# Nanobody mutations against a DUF3077 protein

The target is a DUF3077 domain-containing protein from Rhodanobacteraceae.

Target sequence: MSVSKEHQTEGTLCYHADPEATAHALLNEATEWLQFARGLTGLLADLIHEADSVDCRRMALGLEAIGALTNMGVQCAAQAHVRMCWEQASAGGALADGS

Starting nanobody (both chains are numbered sequentially): EVQLVESGGGVVQPGGSLRLSCVASRIDFSSNVMAWYRQTPGNQRDWLATILPQGFTFYADSVKGRFTVSRDNAKNTVYLQMNSLRPEDTALYYCRDFNHNYWGQGTLVTVSS

The predicted pose of the binder on its target:
Amino acid sequence: MSVSKEHQTEGTLCYHADPEATAHALLNEATEWLQFARGLTGLLADLIHEADSVDCRRMALGLEAIGALTNMGVQCAAQAHVRMCWEQASAGGALADGS
Amino acid sequence: EVQLVESGGGVVQPGGSLRLSCVASRIDFSSNVMAWYRQTPGNQRDWLATILPQGFTFYADSVKGRFTVSRDNAKNTVYLQMNSLRPEDTALYYCRDFNHNYWGQGTLVTVSS
Repeated sequence: MSVSKEHQTEGTLCYHADPEATAHALLNEATEWLQFARGLTGLLADLIHEADSVDCRRMALGLEAIGALTNMGVQCAAQAHVRMCWEQASAGGALADGS
Repeated sequence: EVQLVESGGGVVQPGGSLRLSCVASRIDFSSNVMAWYRQTPGNQRDWLATILPQGFTFYADSVKGRFTVSRDNAKNTVYLQMNSLRPEDTALYYCRDFNHNYWGQGTLVTVSS
């Protein structure tokens, strides 16, 4: 169970969600990250089908990159979810404060 | 803080070729996902090509086989080689640092007879 646990969160910039970004904008960004991961998956499959032998080092780099790309998509989707929850909590909190 | 500067645009006849450059300053982009987009007036930016830090590249169907993205990490530069250009390739071309979500100012490509 050798987790690549913290590789994205520790060394990767989970660069920024714009603190002003809407949940919709964050989901669009998540889609782009996942589309890149899908594109790389297809590229690796093509390399395997076309080659008489597989370059294991290059394949490992590709698989690691797919992991990183999917993690960025997951982080963006999670941030979109937080933004939606914050929006609901802010509305409820304002009402609860009797404003 | 980060500047991405595209260059190499110009006017070219159908069937011609151009090579665009995108130079990044104030960051080492060797670990970044870099991409090219284009935009025509009144439309959203269209994704064209992506290059990963590991050197993998992939393309939108509309440009696959005609465009090639590459990078030179020593020069902090990403290139887009555009071959077999068509009038519908006329657009403002943008470079994007996907890790930081920075965009350049764009370089204009015009394909006309």

Every structure and binding outcome described here is computed rather than measured.

## Trial 1

Problem: How does the starting binder fare with F56E in CDR2 and N101R in CDR3?

Solution: The calculation strongly disfavors the pair and finds no reliable pose. Binder Phe56 normally rests against target Leu40, Leu43, Leu44, Arg58, Leu61 and Gly62, while binder Asn101 has no lasting contact. Putting a charge on that largely hydrophobic patch is the likelier problem. The starting design remains the current lead.

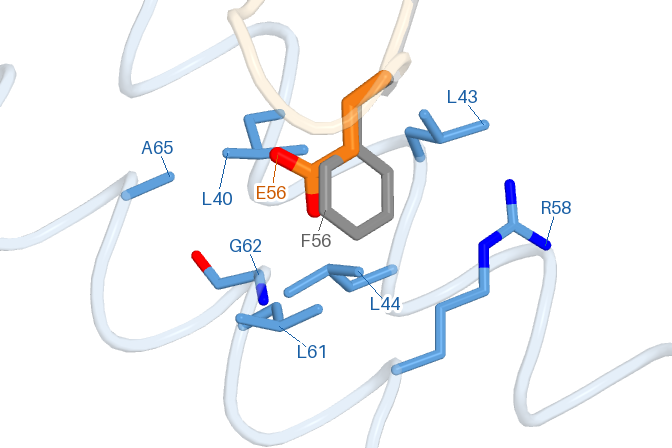
F56E overlaid on the earlier pose near target Leu40, Leu43 and Leu44, with the old side chain gray, the new one orange and target residues blue. The close-ups each come from a single predicted structure, whose polar contacts are dashed; the text goes by what most predictions agree on, which may be fewer bonds.

## Trial 2

Problem: What does F98R do in CDR3?

Solution: The predicted effect is positive, making this the current lead. Binder Phe98 lay against target Glu32, Trp33 and Phe36. Arginine keeps the aromatic contacts and forms salt bridges with Glu29 and Glu32, apparently suiting a site both greasy and acidic. Elsewhere, binder Asn101 gains a hydrogen bond to the target's His16 backbone, while binder Tyr37 and Arg96 lose their bonds to Glu32.

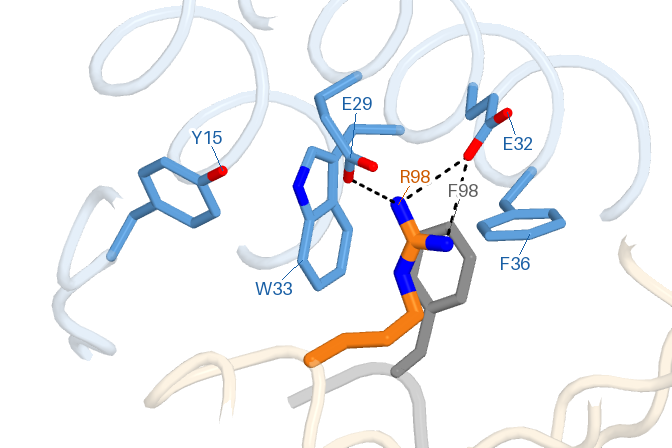
F98R with target Glu29, Glu32, Trp33 and Phe36.

## Trial 3

Problem: What happens with F56P and F58Y, both in CDR2?

Solution: They are heavily disfavored, and no dependable pose emerges. In the current lead, binder Phe56 covers the target's leucine patch and binder Phe58 touches target Phe36, Gly39 and Leu40. Proline removes a large ring and tyrosine adds a polar hydroxyl; either could be responsible.

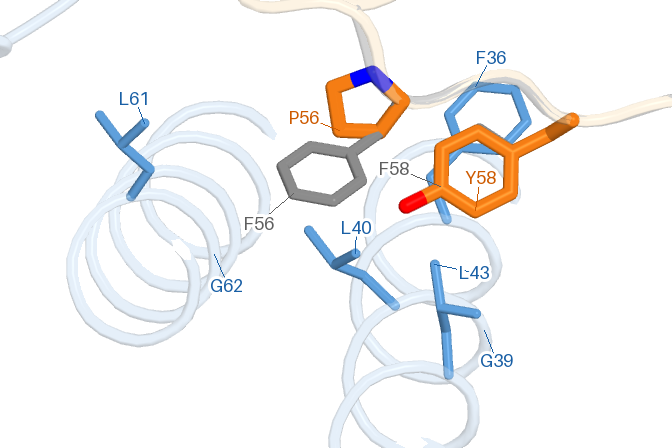
F56P and F58Y overlaid on the earlier pose near target Phe36, Leu40 and Leu43.

## Trial 4

Problem: How do F58R in CDR2 and R96L in CDR3 compare with the current lead?

Solution: The predicted effect is strongly negative, with no trustworthy pose. Binder position 58 brings a charge to the nonpolar surface around target Phe36, while position 96 gives up the charge that paired with target Glu29. Both look like chemical mismatches.

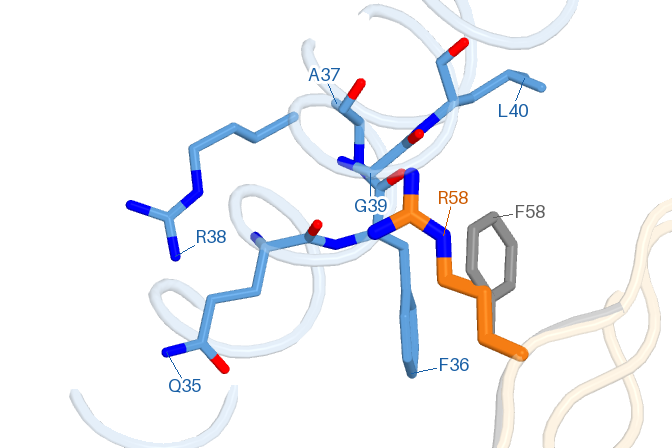
F58R overlaid on the earlier pose near target Phe36, Gly39 and Leu40.

## Trial 5

Problem: What follows from S31M in CDR1 and T50I in CDR2?

Solution: The calculation is essentially neutral, so the current lead stays. Binder Ser31 only grazed target Leu13, and methionine finds no stable partner. Binder Ile50 meets target Phe36 as threonine did. New hydrogen bonds from binder Tyr37 and Trp47 to target Glu32 and Gln35, respectively, may offset the loss of CDR3's contacts with target His16.

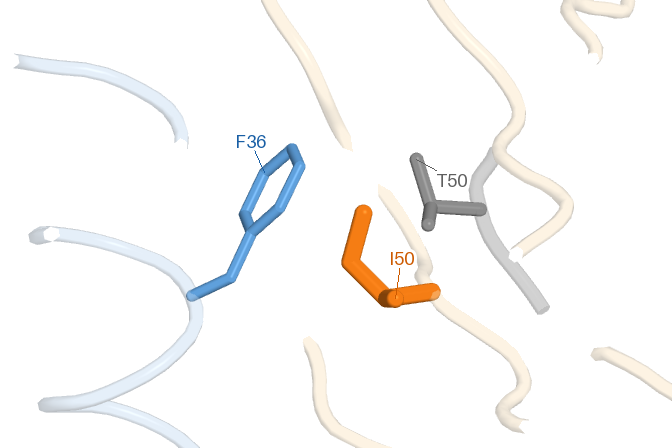
T50I beside target Phe36.

## Trial 6

Problem: What is the effect of T50F in CDR2 with R98L in CDR3?

Solution: The calculation weighs heavily against them and cannot place the binder reliably. Leucine at binder position 98 cannot form arginine's salt bridges with target Glu29 and Glu32. Phenylalanine at 50 may also crowd target Phe36, which the smaller threonine touched.

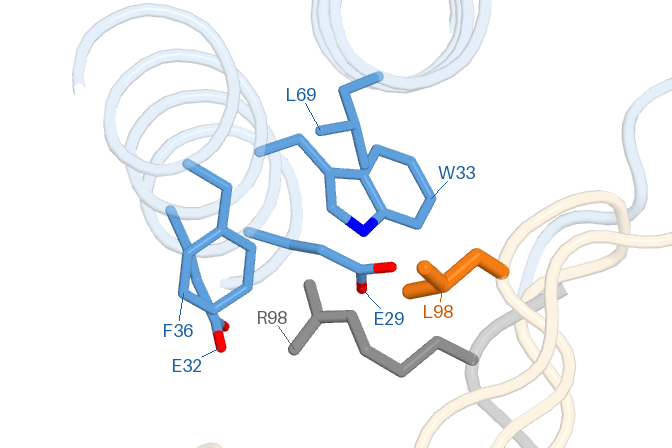
R98L with target Glu29, Glu32, Trp33 and Phe36.

## Trial 7

Problem: How does V33E in CDR1 fare on its own?

Solution: It is strongly disfavored, leaving no convincing pose. Binder Val33 sits against target Trp33. Glutamate probably pays a steep price for shedding water beside that aromatic ring.

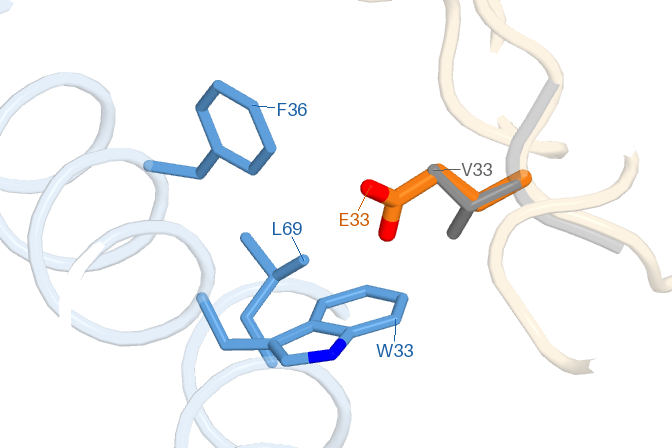
V33E overlaid on the earlier pose near target Trp33, Phe36 and Leu69.

## Trial 8

Problem: What comes of F58Y in CDR2 and H100N in CDR3?

Solution: The predicted effect is sharply negative. The binder shifts, and its Tyr58 stays on target Phe36, hydrogen bonding to that backbone, but loses Gly39 and Leu40. Binder Asn100 only brushes target His16, where histidine had packed. The new bond apparently cannot repay the lost packing, though neither mutation is isolated.

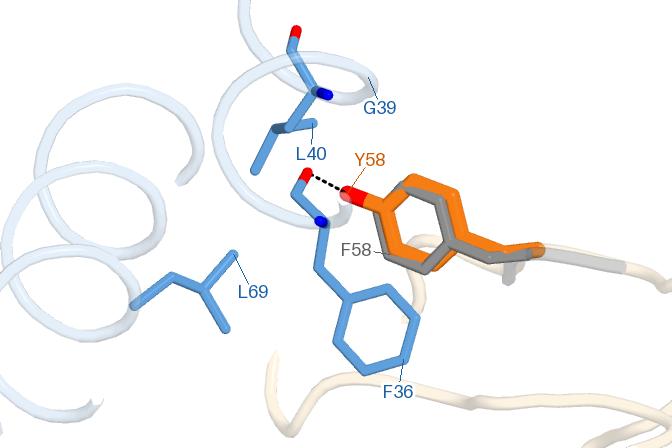
F58Y with target Phe36, Gly39 and Leu40.

## Trial 9

Problem: What does N101K do in CDR3?

Solution: The calculation disfavors it. Binder Lys101 trades asparagine's hydrogen bond to the target's His16 backbone for a salt bridge with Asp18. Binder Asn99 and His100 also let go of His16, while Phe56 gains target Leu61. Trial 5 lost the same His16 contacts without penalty, so they do not fully explain the result.

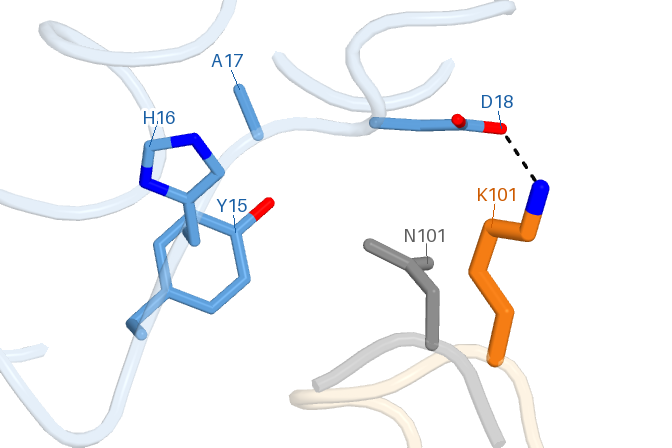
N101K with target His16 and Asp18.

## Trial 10

Problem: How does N99S in CDR3 compare with the current lead?

Solution: Its predicted effect is negative. Binder Ser99 keeps the backbone-to-backbone hydrogen bond with target His16 but loses asparagine's contact with target Met72. The shorter side chain probably leaves a gap.

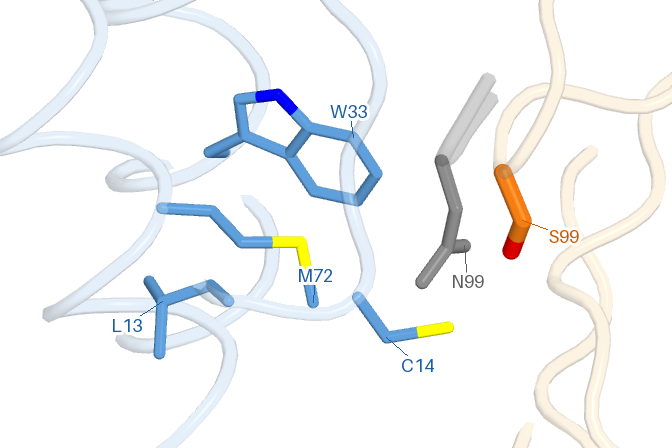
N99S with target Leu13, Trp33 and Met72.

## Trial 11

Problem: What happens with V33I in CDR1 and Q54S in CDR2?

Solution: The pair is favored and becomes the current lead. Binder Ile33 keeps valine's contact with target Trp33 and also reaches Leu13 and Met72. Binder Ser54 replaces glutamine's contact with target Ala65 with hydrogen bonds to Glu10. Binder Tyr37 regains its bond to target Glu32, although binder Asn99 and His100 loosen from His16. Fuller hydrophobic packing and the new bonds may both contribute.

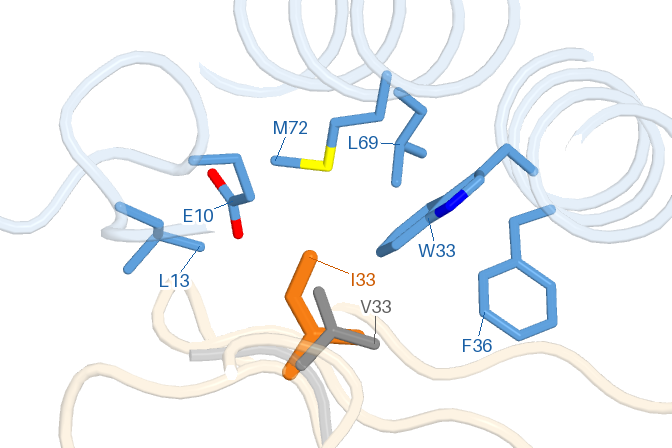
V33I with target Leu13, Trp33 and Met72.

## Trial 12

Problem: How do F56T in CDR2 and N99L in CDR3 fare?

Solution: They are strongly disfavored. Binder Thr56 merely skims target Leu40 and Leu43, abandoning the rest of phenylalanine's patch. Binder Leu99 settles against target Leu13 and Met72, where asparagine now made only glancing contact, and binder Asn101 loses its bond to His16. The uncovered patch probably outweighs any gain from leucine.

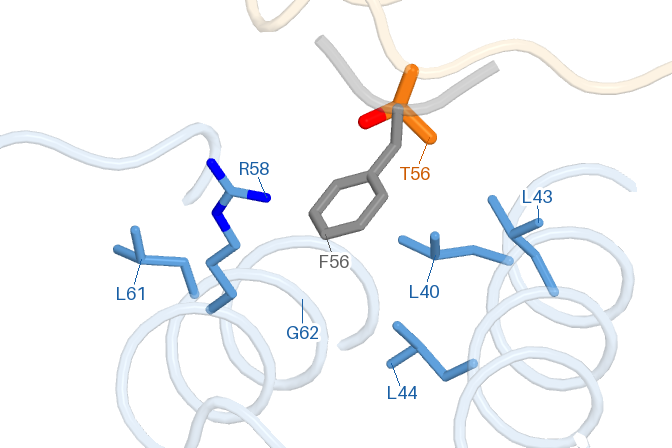
F56T with target Leu40, Leu43, Leu44 and Leu61.

## Trial 13

Problem: What does F56H do alone in CDR2?

Solution: The predicted effect is severely negative, and no credible pose is found. Histidine is aromatic, but smaller and more polar than binder Phe56. This single mutation suggests that the target's leucine patch needs a large hydrophobic side chain, consistent with the glutamate, proline and threonine variants.

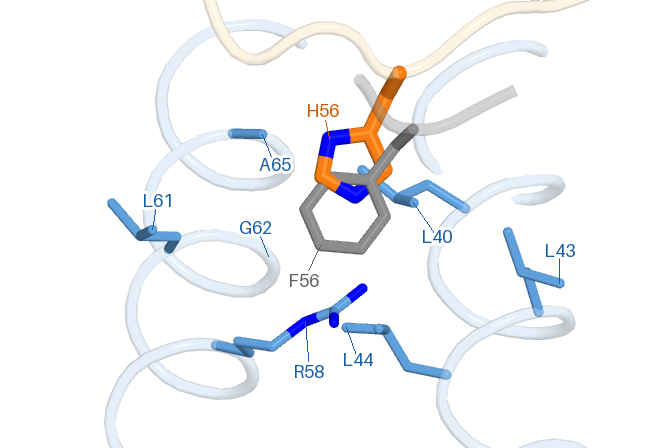
F56H overlaid on the earlier pose near target Leu40, Leu43, Leu44 and Leu61.

## Trial 14

Problem: What results from P53G in CDR2 and R96K in CDR3?

Solution: The calculation disfavors them by a wide margin. Binder Gly53 loses most of proline's contact with target Glu10. Binder Lys96 pairs with target Glu29 but, unlike arginine, misses Glu32, and binder Ile33 loses target Leu13. A floppier loop or the loss of arginine's broad charged tip could explain the drop.

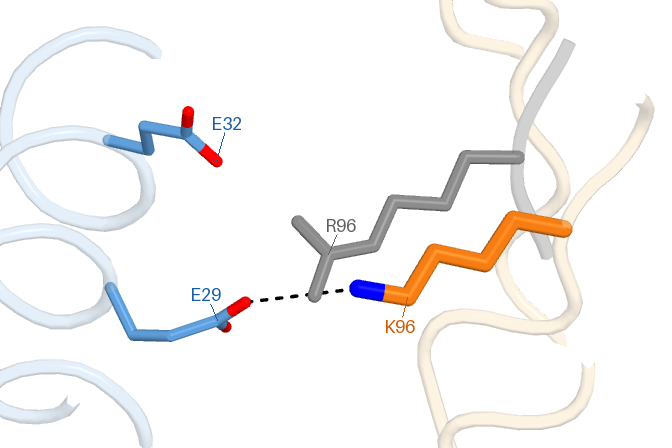
R96K with target Glu29 and Glu32.

## Trial 15

Problem: How does the current lead respond to P53R in CDR2 and R98S in CDR3?

Solution: The predicted effect is negative. Binder Arg53 touches target Glu10 as proline did, without a salt bridge. Binder Ser98 keeps target Trp33 but loses Phe36 and both glutamates, and binder Tyr37 releases Glu32. New CDR2 contacts with target Ala65 and Leu69 apparently do not compensate.

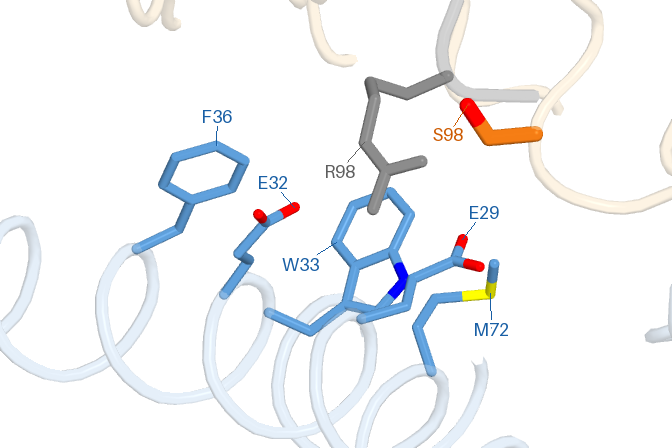
R98S with target Glu29, Glu32, Trp33 and Phe36.

## Trial 16

Problem: What is the effect of F29L in CDR1 with R98K in CDR3?

Solution: The calculation favors this pair, which becomes the current lead. Binder position 29 has no persistent target contact before or after. Binder Lys98 preserves arginine's salt bridges with target Glu29 and Glu32 and its packing against Trp33 and Phe36, while binder Asn101 loses its bond to His16. The contacts do not explain the gain, and neither mutation can be credited alone.

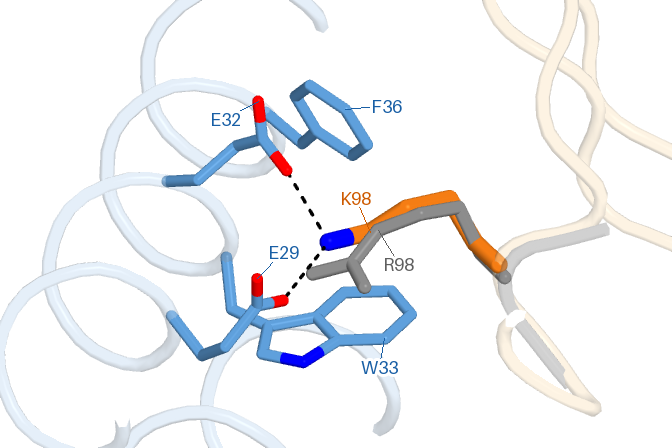
R98K with target Glu29, Glu32, Trp33 and Phe36.

## What this target wants

The best design overall carries F29L, V33I, Q54S and F98K. The calculation strongly favors it over the start, with moderate confidence in its interface.

Final sequence: EVQLVESGGGVVQPGGSLRLSCVASRIDLSSNIMAWYRQTPGNQRDWLATILPSGFTFYADSVKGRFTVSRDNAKNTVYLQMNSLRPEDTALYYCRDKNHNYWGQGTLVTVSS

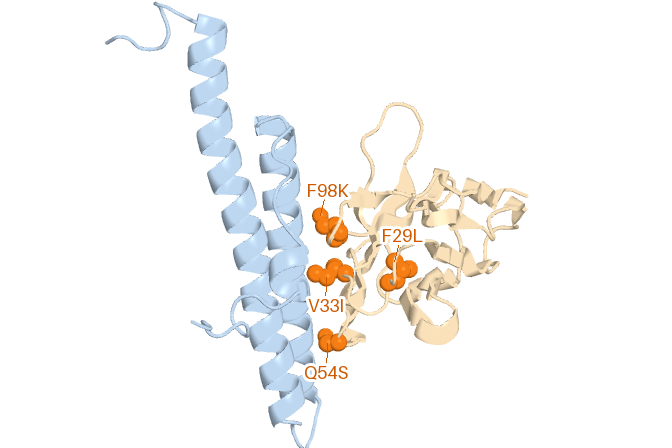
The final complex, with the target pale blue, the binder pale orange and side chains that differ from the start as orange spheres.

The predictions favor hydrophobic cover for the target's helices. Binder Phe56 fills the patch around target Leu40, Leu43 and Leu44, and binder Phe58 lies over Phe36, Gly39 and Leu40. Binder Trp47 and Thr50 also meet target Phe36, while position 33 suits valine or isoleucine against target Trp33.

At target Glu29 and Glu32, the predictions favor positive charge: arginine at binder position 96, and lysine or arginine at 98, long enough to lie along the neighboring aromatic rings too. Binder Tyr37 adds a hydrogen bond to Glu32.

The calculation argues against small or polar residues at binder position 56, an acid at 33, and the N99S and N101K mutations. Replacing Phe58 or Arg96, or putting leucine or serine at 98, also looks unfavorable, although those changes were only tested alongside others.